Designing an antibody against PRTRC system protein C

The target is PRTRC system protein C from Chloroflexota, or possibly one domain of it. The site combines strands, a proline-containing loop and a helical surface. The binder is an antibody Fv with heavy (HC) and light (LC) chains, each numbered sequentially.

Target sequence: MTTQEARYTRRVFKYGDKTFPDPGAEYTAEQVLQHLRQFLPELGHAKTEEKTLDDGTLEITFSKQVTRKGSL

Starting design: VH: EVQLVESGGGLVQPGGSLRLSCAASGFTYSRYEDHWVRQAPGKGLEWVAYIDPDLDNTYYADSVKGRFTISADTSKNTAYLQMNSLRAEDTAVYYCARSILYEYDSNPWNRYMQYWGQGTLVTVSS VL: DIQMTQSPSSLSASVGDRVTITCRASQSISNFLAWYQQKPGKAPKLLIYSASTLQSGVPSRFSGSRSGTDFTLTISSLQPEDFATYYCQQYLFLPFTFGQGTKVEIK

Co-folded model of the target and the binder:
Amino acid sequence: MTTQEARYTRRVFKYGDKTFPDPGAEYTAEQVLQHLRQFLPELGHAKTEEKTLDDGTLEITFSKQVTRKGSL
Amino acid sequence: EVQLVESGGGLVQPGGSLRLSCAASGFTYSRYEDHWVRQAPGKGLEWVAYIDPDLDNTYYADSVKGRFTISADTSKNTAYLQMNSLRAEDTAVYYCARSILYEYDSNPWNRYMQYWGQGTLVTVSS
Amino acid sequence: DIQMTQSPSSLSASVGDRVTITCRASQSISNFLAWYQQKPGKAPKLLIYSASTLQSGVPSRFSGSRSGTDFTLTISSLQPEDFATYYCQQYLFLPFTFGQGTKVEIK
């Protein structure tokens, strides 16, 4: 069933404390963010961070940019 | 005619194990994900797990994580749910369900479940 | 986890009535919401996906709409075969979650 030659790394995608499905290996993390922005506009200028978990899973976290808020 | 058929349900004591099967037939080649969804007697629907067989990618509800394992054998068009350390609260009808995924879709998160099996009853009781 | 709150839990209606069922998500899920119909002893059946898109083969008396995190399933003229339990489900964030269901009964 498994071969070791073309194995894709398992990915999990996060936004805050929420997780959403990997849309497929054909999408890079940047493409995932691009598609997600169409549905979650708050991710328009989001940062992407990557972390390898203990089981080898690549955790990709999108975080929205801190928006400067004026004190009035 | 497309069909999903669950099997392997039954009566089991707490702490026991059971393996469910979901045999698929009549589907054309498409990318898909298979889900297990359970329904306790008289209760609502609870999502349990999914597998993307192409990526061998899985995710589990917290209530079953560490006890249940979803797997697939694509050569047999069958998904499996291995259930270990069963508890009374695992008593339910277990449905398998399939989401059809379309490559290069403008919405690649089409994880709604178009096809469902008939369900198989798991009873966990002393 | 995203909480999906359906209202009402049950309702009684007559054939020909307009029926409205609502579902509220605890956070934004965009339009990633599906509606299912389940009759006693049967598996759920998909009615609507993407909040408002009708699944193939589903009668046009069913419709769905979204306003922010509030979602509505409407049956414009209730038929005898529509007496069932209806569930909403969000499918943007894991774990996927269902509403508790709305039972539509004959009056």

Initially, HC CDR-H3 lies against the target's F20, P21 and P23 and its helical residues V32, H35, L36 and F39. The LC loops meet target K18 to P21 along with F39 and L40, while the other HC loops reach the edge around R10 and E26.

All structures and outcomes here are a model's predictions, not laboratory findings. Each candidate is built on and compared with the reference, the leading design at that point.

1. What does LC F32Y do in CDR-L1? Result: It is a poorer predicted binder. Tyrosine keeps phenylalanine's contact with target F39 and adds a hydrogen bond to target H35, but HC N107 loses touch with F39. The hydroxyl may disturb neighboring packing more than its bond repays.

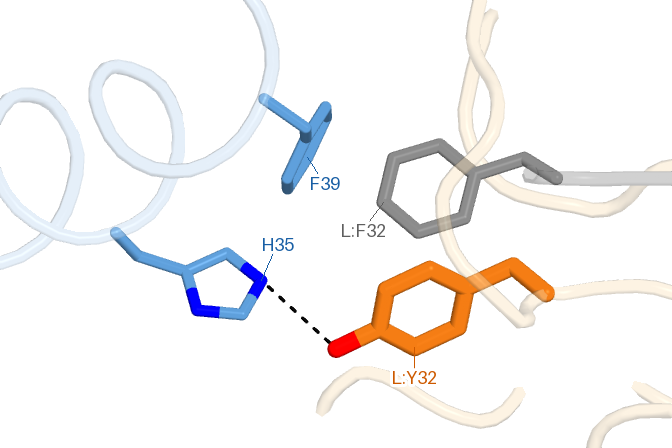
LC F32Y beside target H35 and F39, with the old side chain gray, the new one orange and target residues blue. Here and below, any dashes link polar atoms that lie close in one sampled model; the text follows the consensus of the predictions, so the two can differ.

2. How do LC N31R and F32K fare together? Result: They are predicted to diminish binding sharply, and the model cannot place the antibody reliably. LC N31 has no consistent target contact, whereas LC F32 rests against target F39. Replacing that ring with a charge is the likelier cause, though the pair cannot be separated.

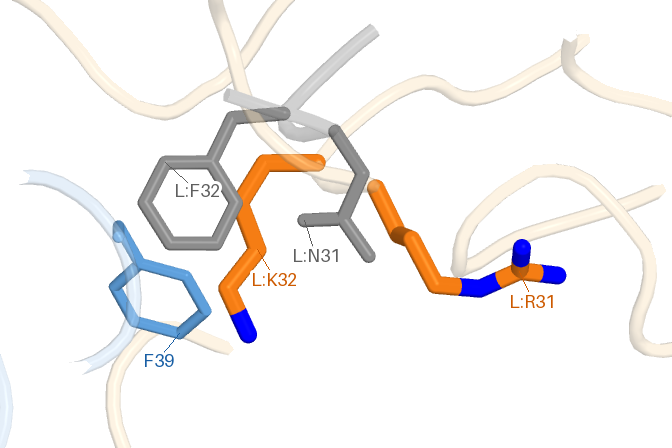
LC N31R and F32K near target F39.

3. What happens with LC F93R in CDR-L3? Result: The candidate is far less likely to bind, by the model, and its placement is uncertain. The original ring lies against target K18 and F20. Arginine would remove aromatic packing and bring a positive charge near the lysine, both plausible costs.

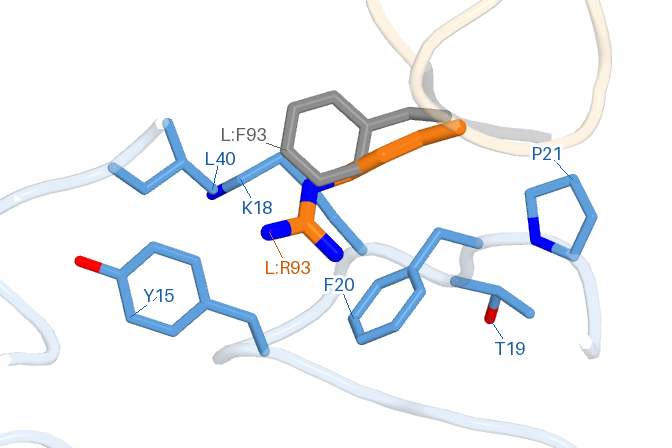
LC F93R overlaid on the reference pose, with target K18, F20 and their neighbors.

4. What about LC L92N with F96R? Result: The pair badly underperforms in silico, yielding no dependable complex. In the reference, LC L92 meets target L40 and LC F96 meets target P21. Polar replacements probably suit these nonpolar partners poorly, but either mutation could dominate.

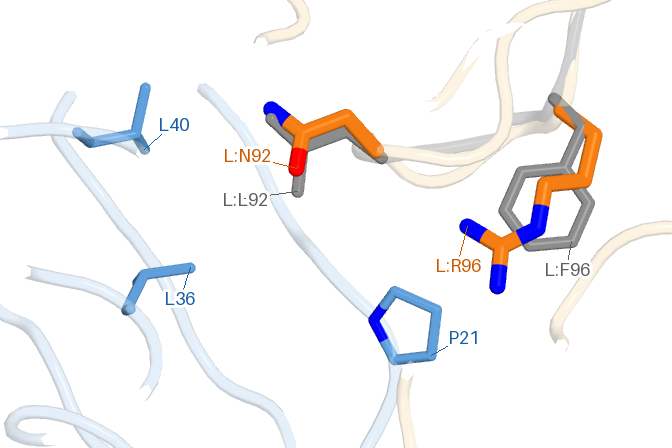
LC L92N and F96R overlaid on the reference pose, with target P21, L36 and L40.

5. How does HC R31Q play out in CDR-H1? Result: It is predicted to diminish binding. Arginine forms a salt bridge with target E26 and hydrogen-bonds to the target's P23 backbone, while the shorter, neutral glutamine holds no lasting contact. A like-charge encounter between HC E103 and target E26 also disappears, apparently without making up the loss.

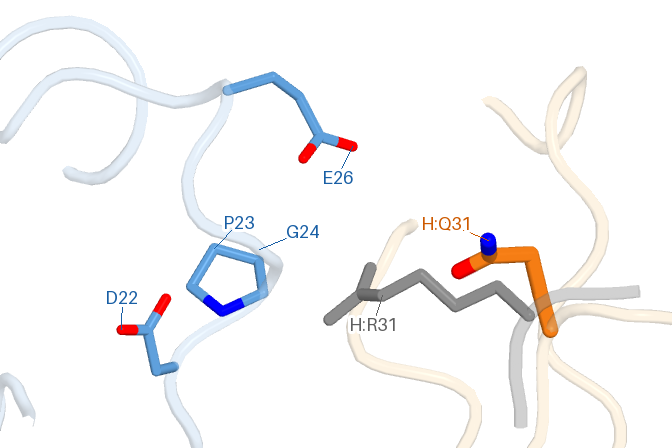
HC R31Q near target P23 and E26.

6. What comes of HC R31M plus LC S30G? Result: This is a much poorer predicted binder. Methionine only grazes target E26, without arginine's polar bonds. Glycine gives up serine's hydrogen bond to the target's F39 backbone and merely brushes F39 and L40. LC I2 replaces LC Q27 in packing against target K18, and HC L55 leaves target G24. Losing polar anchors on both chains may explain the drop.

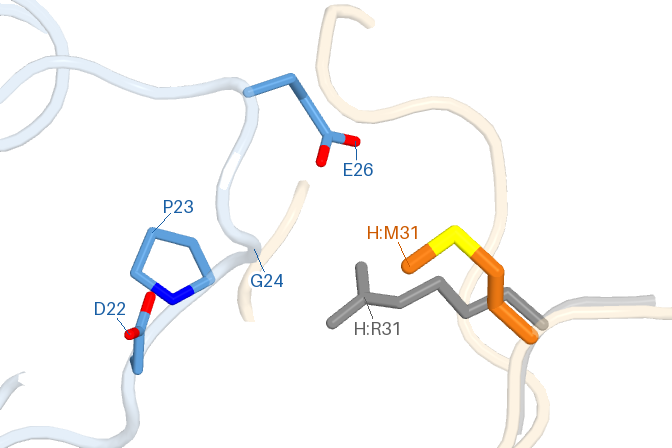
HC R31M near target P23 and E26.

7. What is the effect of LC F32D? Result: By the model, binding becomes far less likely, with no trustworthy arrangement of the complex. A short, charged aspartate is presumably a poor substitute for a ring against target F39, and this time no second mutation shares the responsibility.

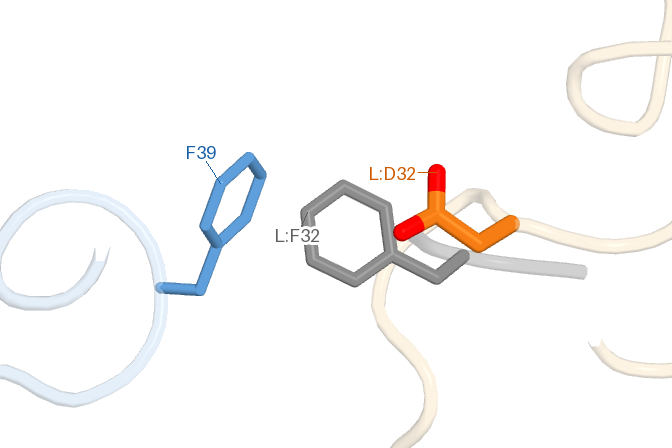
LC F32D near target F39.

8. How does HC W109M fare in CDR-H3? Result: It underperforms in silico by a wide margin. Tryptophan nestles among target F20, P21, P23, V32, H35 and L36, and hydrogen-bonds to the P21 backbone. Methionine retains only P23 and L36. This hydrophobic pocket seems to need more than a slim, flexible side chain.

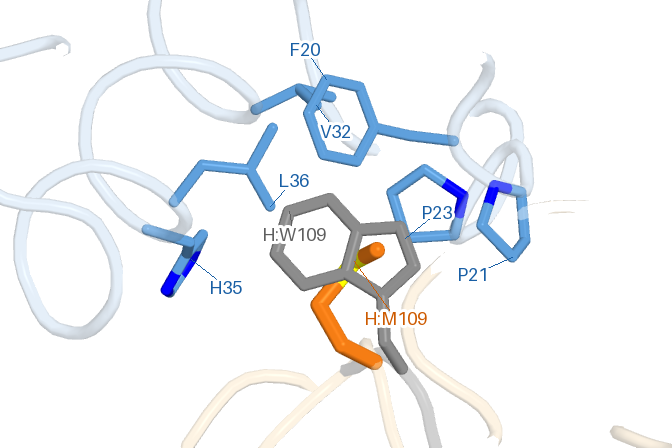
HC W109M among target F20, P21, P23, V32, H35 and L36.

9. What do HC Y50E and LC L92R do together? Result: They make a far poorer predicted binder, which the model cannot position with confidence. HC Y50 only skims target P21 and D22, and LC L92 sits against target L40. Glutamate might repel D22, and arginine might bury a charge beside L40, but neither effect is isolated.

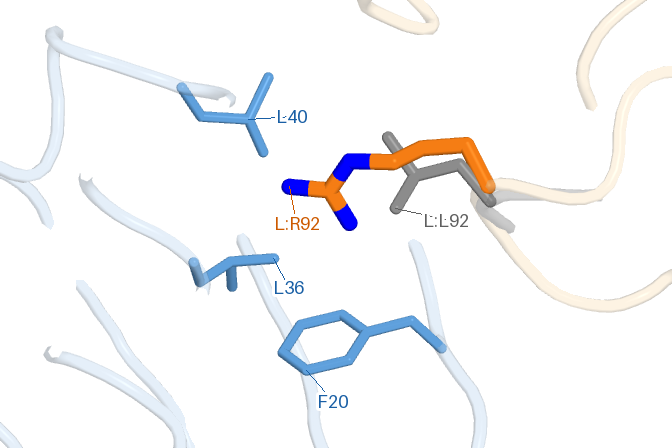
LC L92R overlaid on the reference pose, with target F20, L36 and L40.

10. What follows from HC R31L with E103Y? Result: The combination is predicted to diminish binding greatly. Tyrosine replaces the like-charge pairing at target E26 with packing, and its backbone hydrogen-bonds to target Y27. Leucine, however, keeps none of arginine's contacts. The lost salt bridge may contribute, as with HC R31Q, but the tyrosine's own effect is unknown.

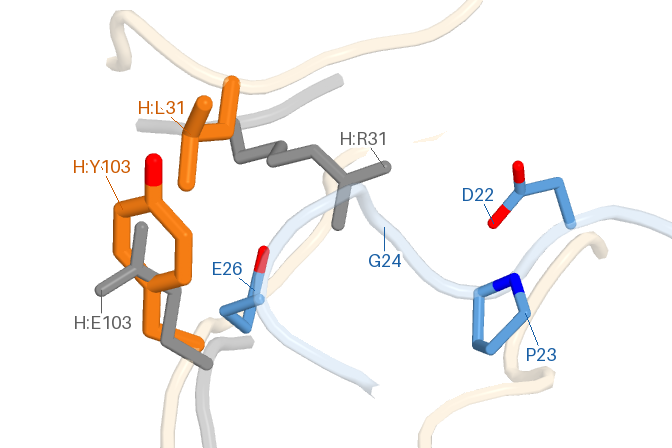
HC R31L and E103Y near target P23 and E26.

11. How do HC D56G and W109F fare together? Result: The candidate outperforms in silico and becomes the reference. HC position 56, in CDR-H2, has no persistent target contact before or after. Phenylalanine keeps target P23, V32 and L36 but drops tryptophan's other contacts, including its hydrogen bond. HC R31 loses its bond to target P23, and HC E103 no longer crowds target E26. These contacts do not readily explain the gain. A compact ring may fit well, or glycine may relax its loop, but neither mutation can claim the credit.

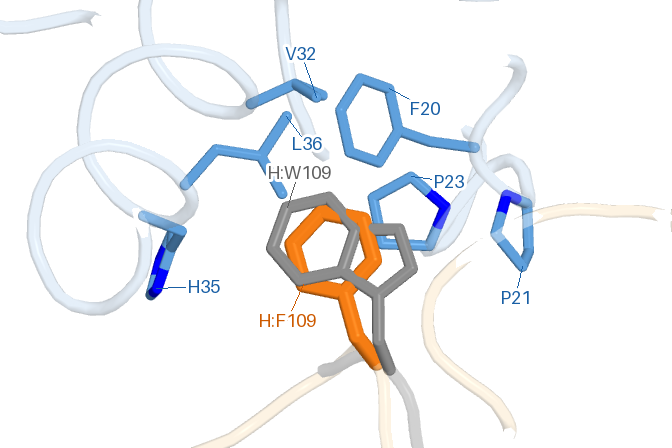
HC W109F among target F20, P21, P23, V32, H35 and L36.

12. What does HC R111F do in CDR-H3? Result: Predicted binding is about the same, so the reference stands. Phenylalanine preserves the contact with target P21 but loses arginine's hydrogen bond to the target's D22 backbone. Hydrogen bonds appear from HC N57 to target D22 and from HC R31 to the target's P23 backbone, perhaps compensating.

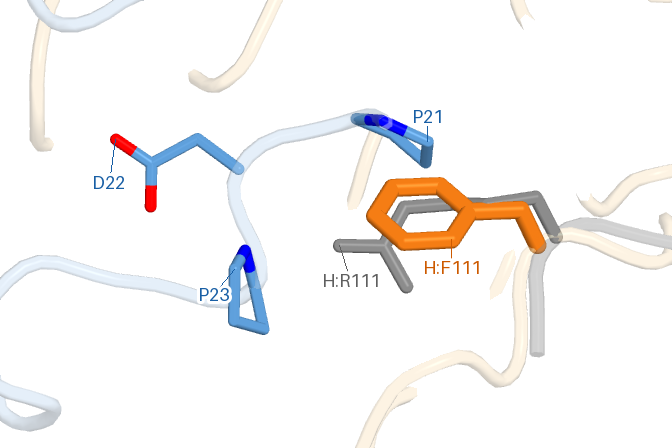
HC R111F beside target P21, D22 and P23.

13. What happens with LC F32L and L92P? Result: The model rates the pair much less likely to bind. The new leucine hardly reaches target F39, and the proline trades target F20 and L40 for F39. LC F93 also picks up F39, while HC N107 loses it and HC F109 loses target P23 and V32. The disturbance apparently spreads into CDR-H3, even though both replacements are nonpolar.

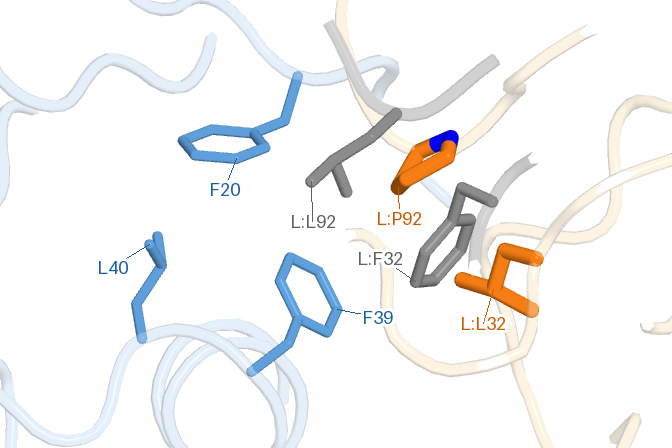
LC F32L and L92P near target F20, F39 and L40.

14. What is the effect of HC N107T in CDR-H3? Result: It is a much poorer predicted binder. Asparagine lies against target F39, whereas threonine makes no sustained contact, and HC R31 regaining its bond to target P23 is no rescue. The branched side chain may lack the reach or alter the loop's shape.

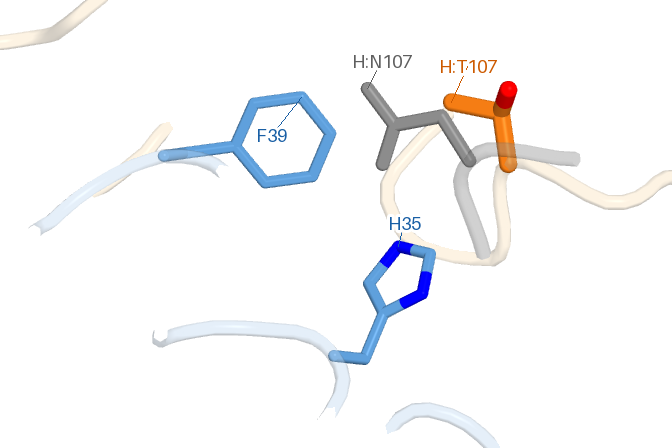
HC N107T near target H35 and F39.

15. How does HC L55I fare in CDR-H2? Result: It performs about equally in silico and is not kept. Leucine touches target D22, G24 and A25, while isoleucine touches target Y8 instead. This edge of the site seems to accept either shape.

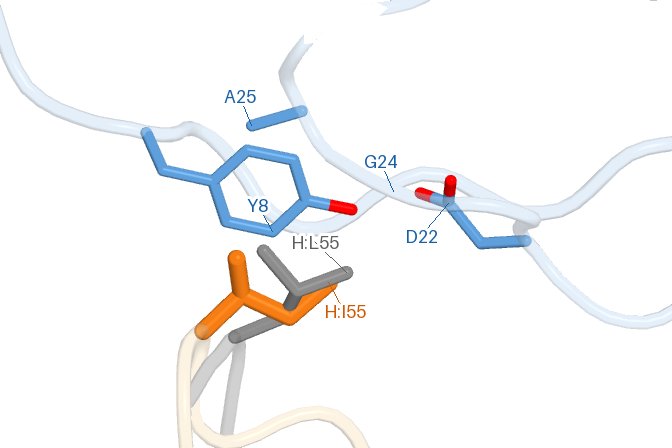
HC L55I near target Y8, D22, G24 and A25.

16. What does LC L94F do in CDR-L3? Result: It is predicted to boost binding and becomes the reference. The backbone-to-backbone hydrogen bond with target T19 survives, as does packing against T19 and P21, and the ring also reaches target F20. A broader nonpolar face probably covers this stretch more fully.

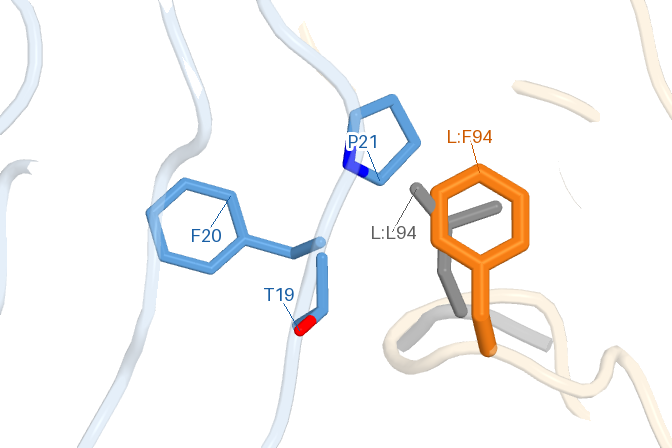
LC L94F beside target T19, F20 and P21.

The best design overall carries HC D56G, HC W109F and LC L94F. It is a far better predicted binder than the start, with a confidently modelled interface in which HC F109 also touches target F20, H35 and F39.

Final design: VH: EVQLVESGGGLVQPGGSLRLSCAASGFTYSRYEDHWVRQAPGKGLEWVAYIDPDLGNTYYADSVKGRFTISADTSKNTAYLQMNSLRAEDTAVYYCARSILYEYDSNPFNRYMQYWGQGTLVTVSS VL: DIQMTQSPSSLSASVGDRVTITCRASQSISNFLAWYQQKPGKAPKLLIYSASTLQSGVPSRFSGSRSGTDFTLTISSLQPEDFATYYCQQYLFFPFTFGQGTKVEIK

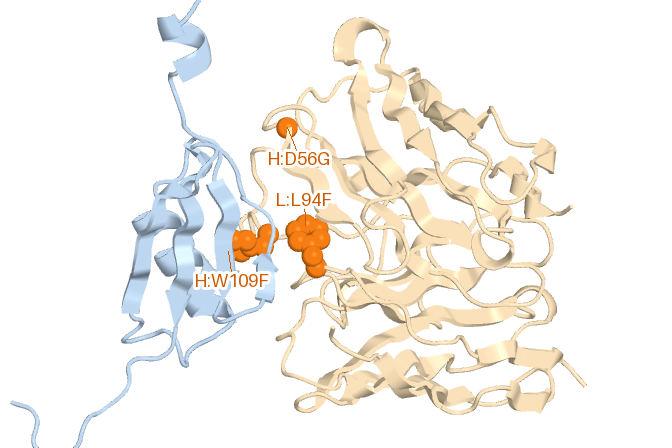
The final complex, with the target pale blue, the binder pale orange and side chains that differ from the start as orange spheres.

What does this target want? The predictions favor an aromatic ring at HC 109, in the pocket around target P23, V32 and L36, with HC P108 alongside. Phenylalanine, paired with HC G56, does best there. Along target K18 to P21, they favor phenylalanines at LC 93 and 94, with the backbone bond to T19 intact and LC F96 retained against P21. Around target F39 and L40, the favored arrangement is LC F32, LC L92 and HC N107, with LC S30 bonding to the F39 backbone.

At the rim, HC 55 tolerates isoleucine and HC 111 phenylalanine. Arginine is the preferred choice at HC 31, although its salt bridge to target E26 is not a steady feature of the final model.

The predictions argue against charges on the LC's hydrophobic contact positions, methionine at HC 109 and mutations that pull HC 107 away from target F39. An added hydrogen bond is no guarantee of better predicted binding when the surrounding packing suffers.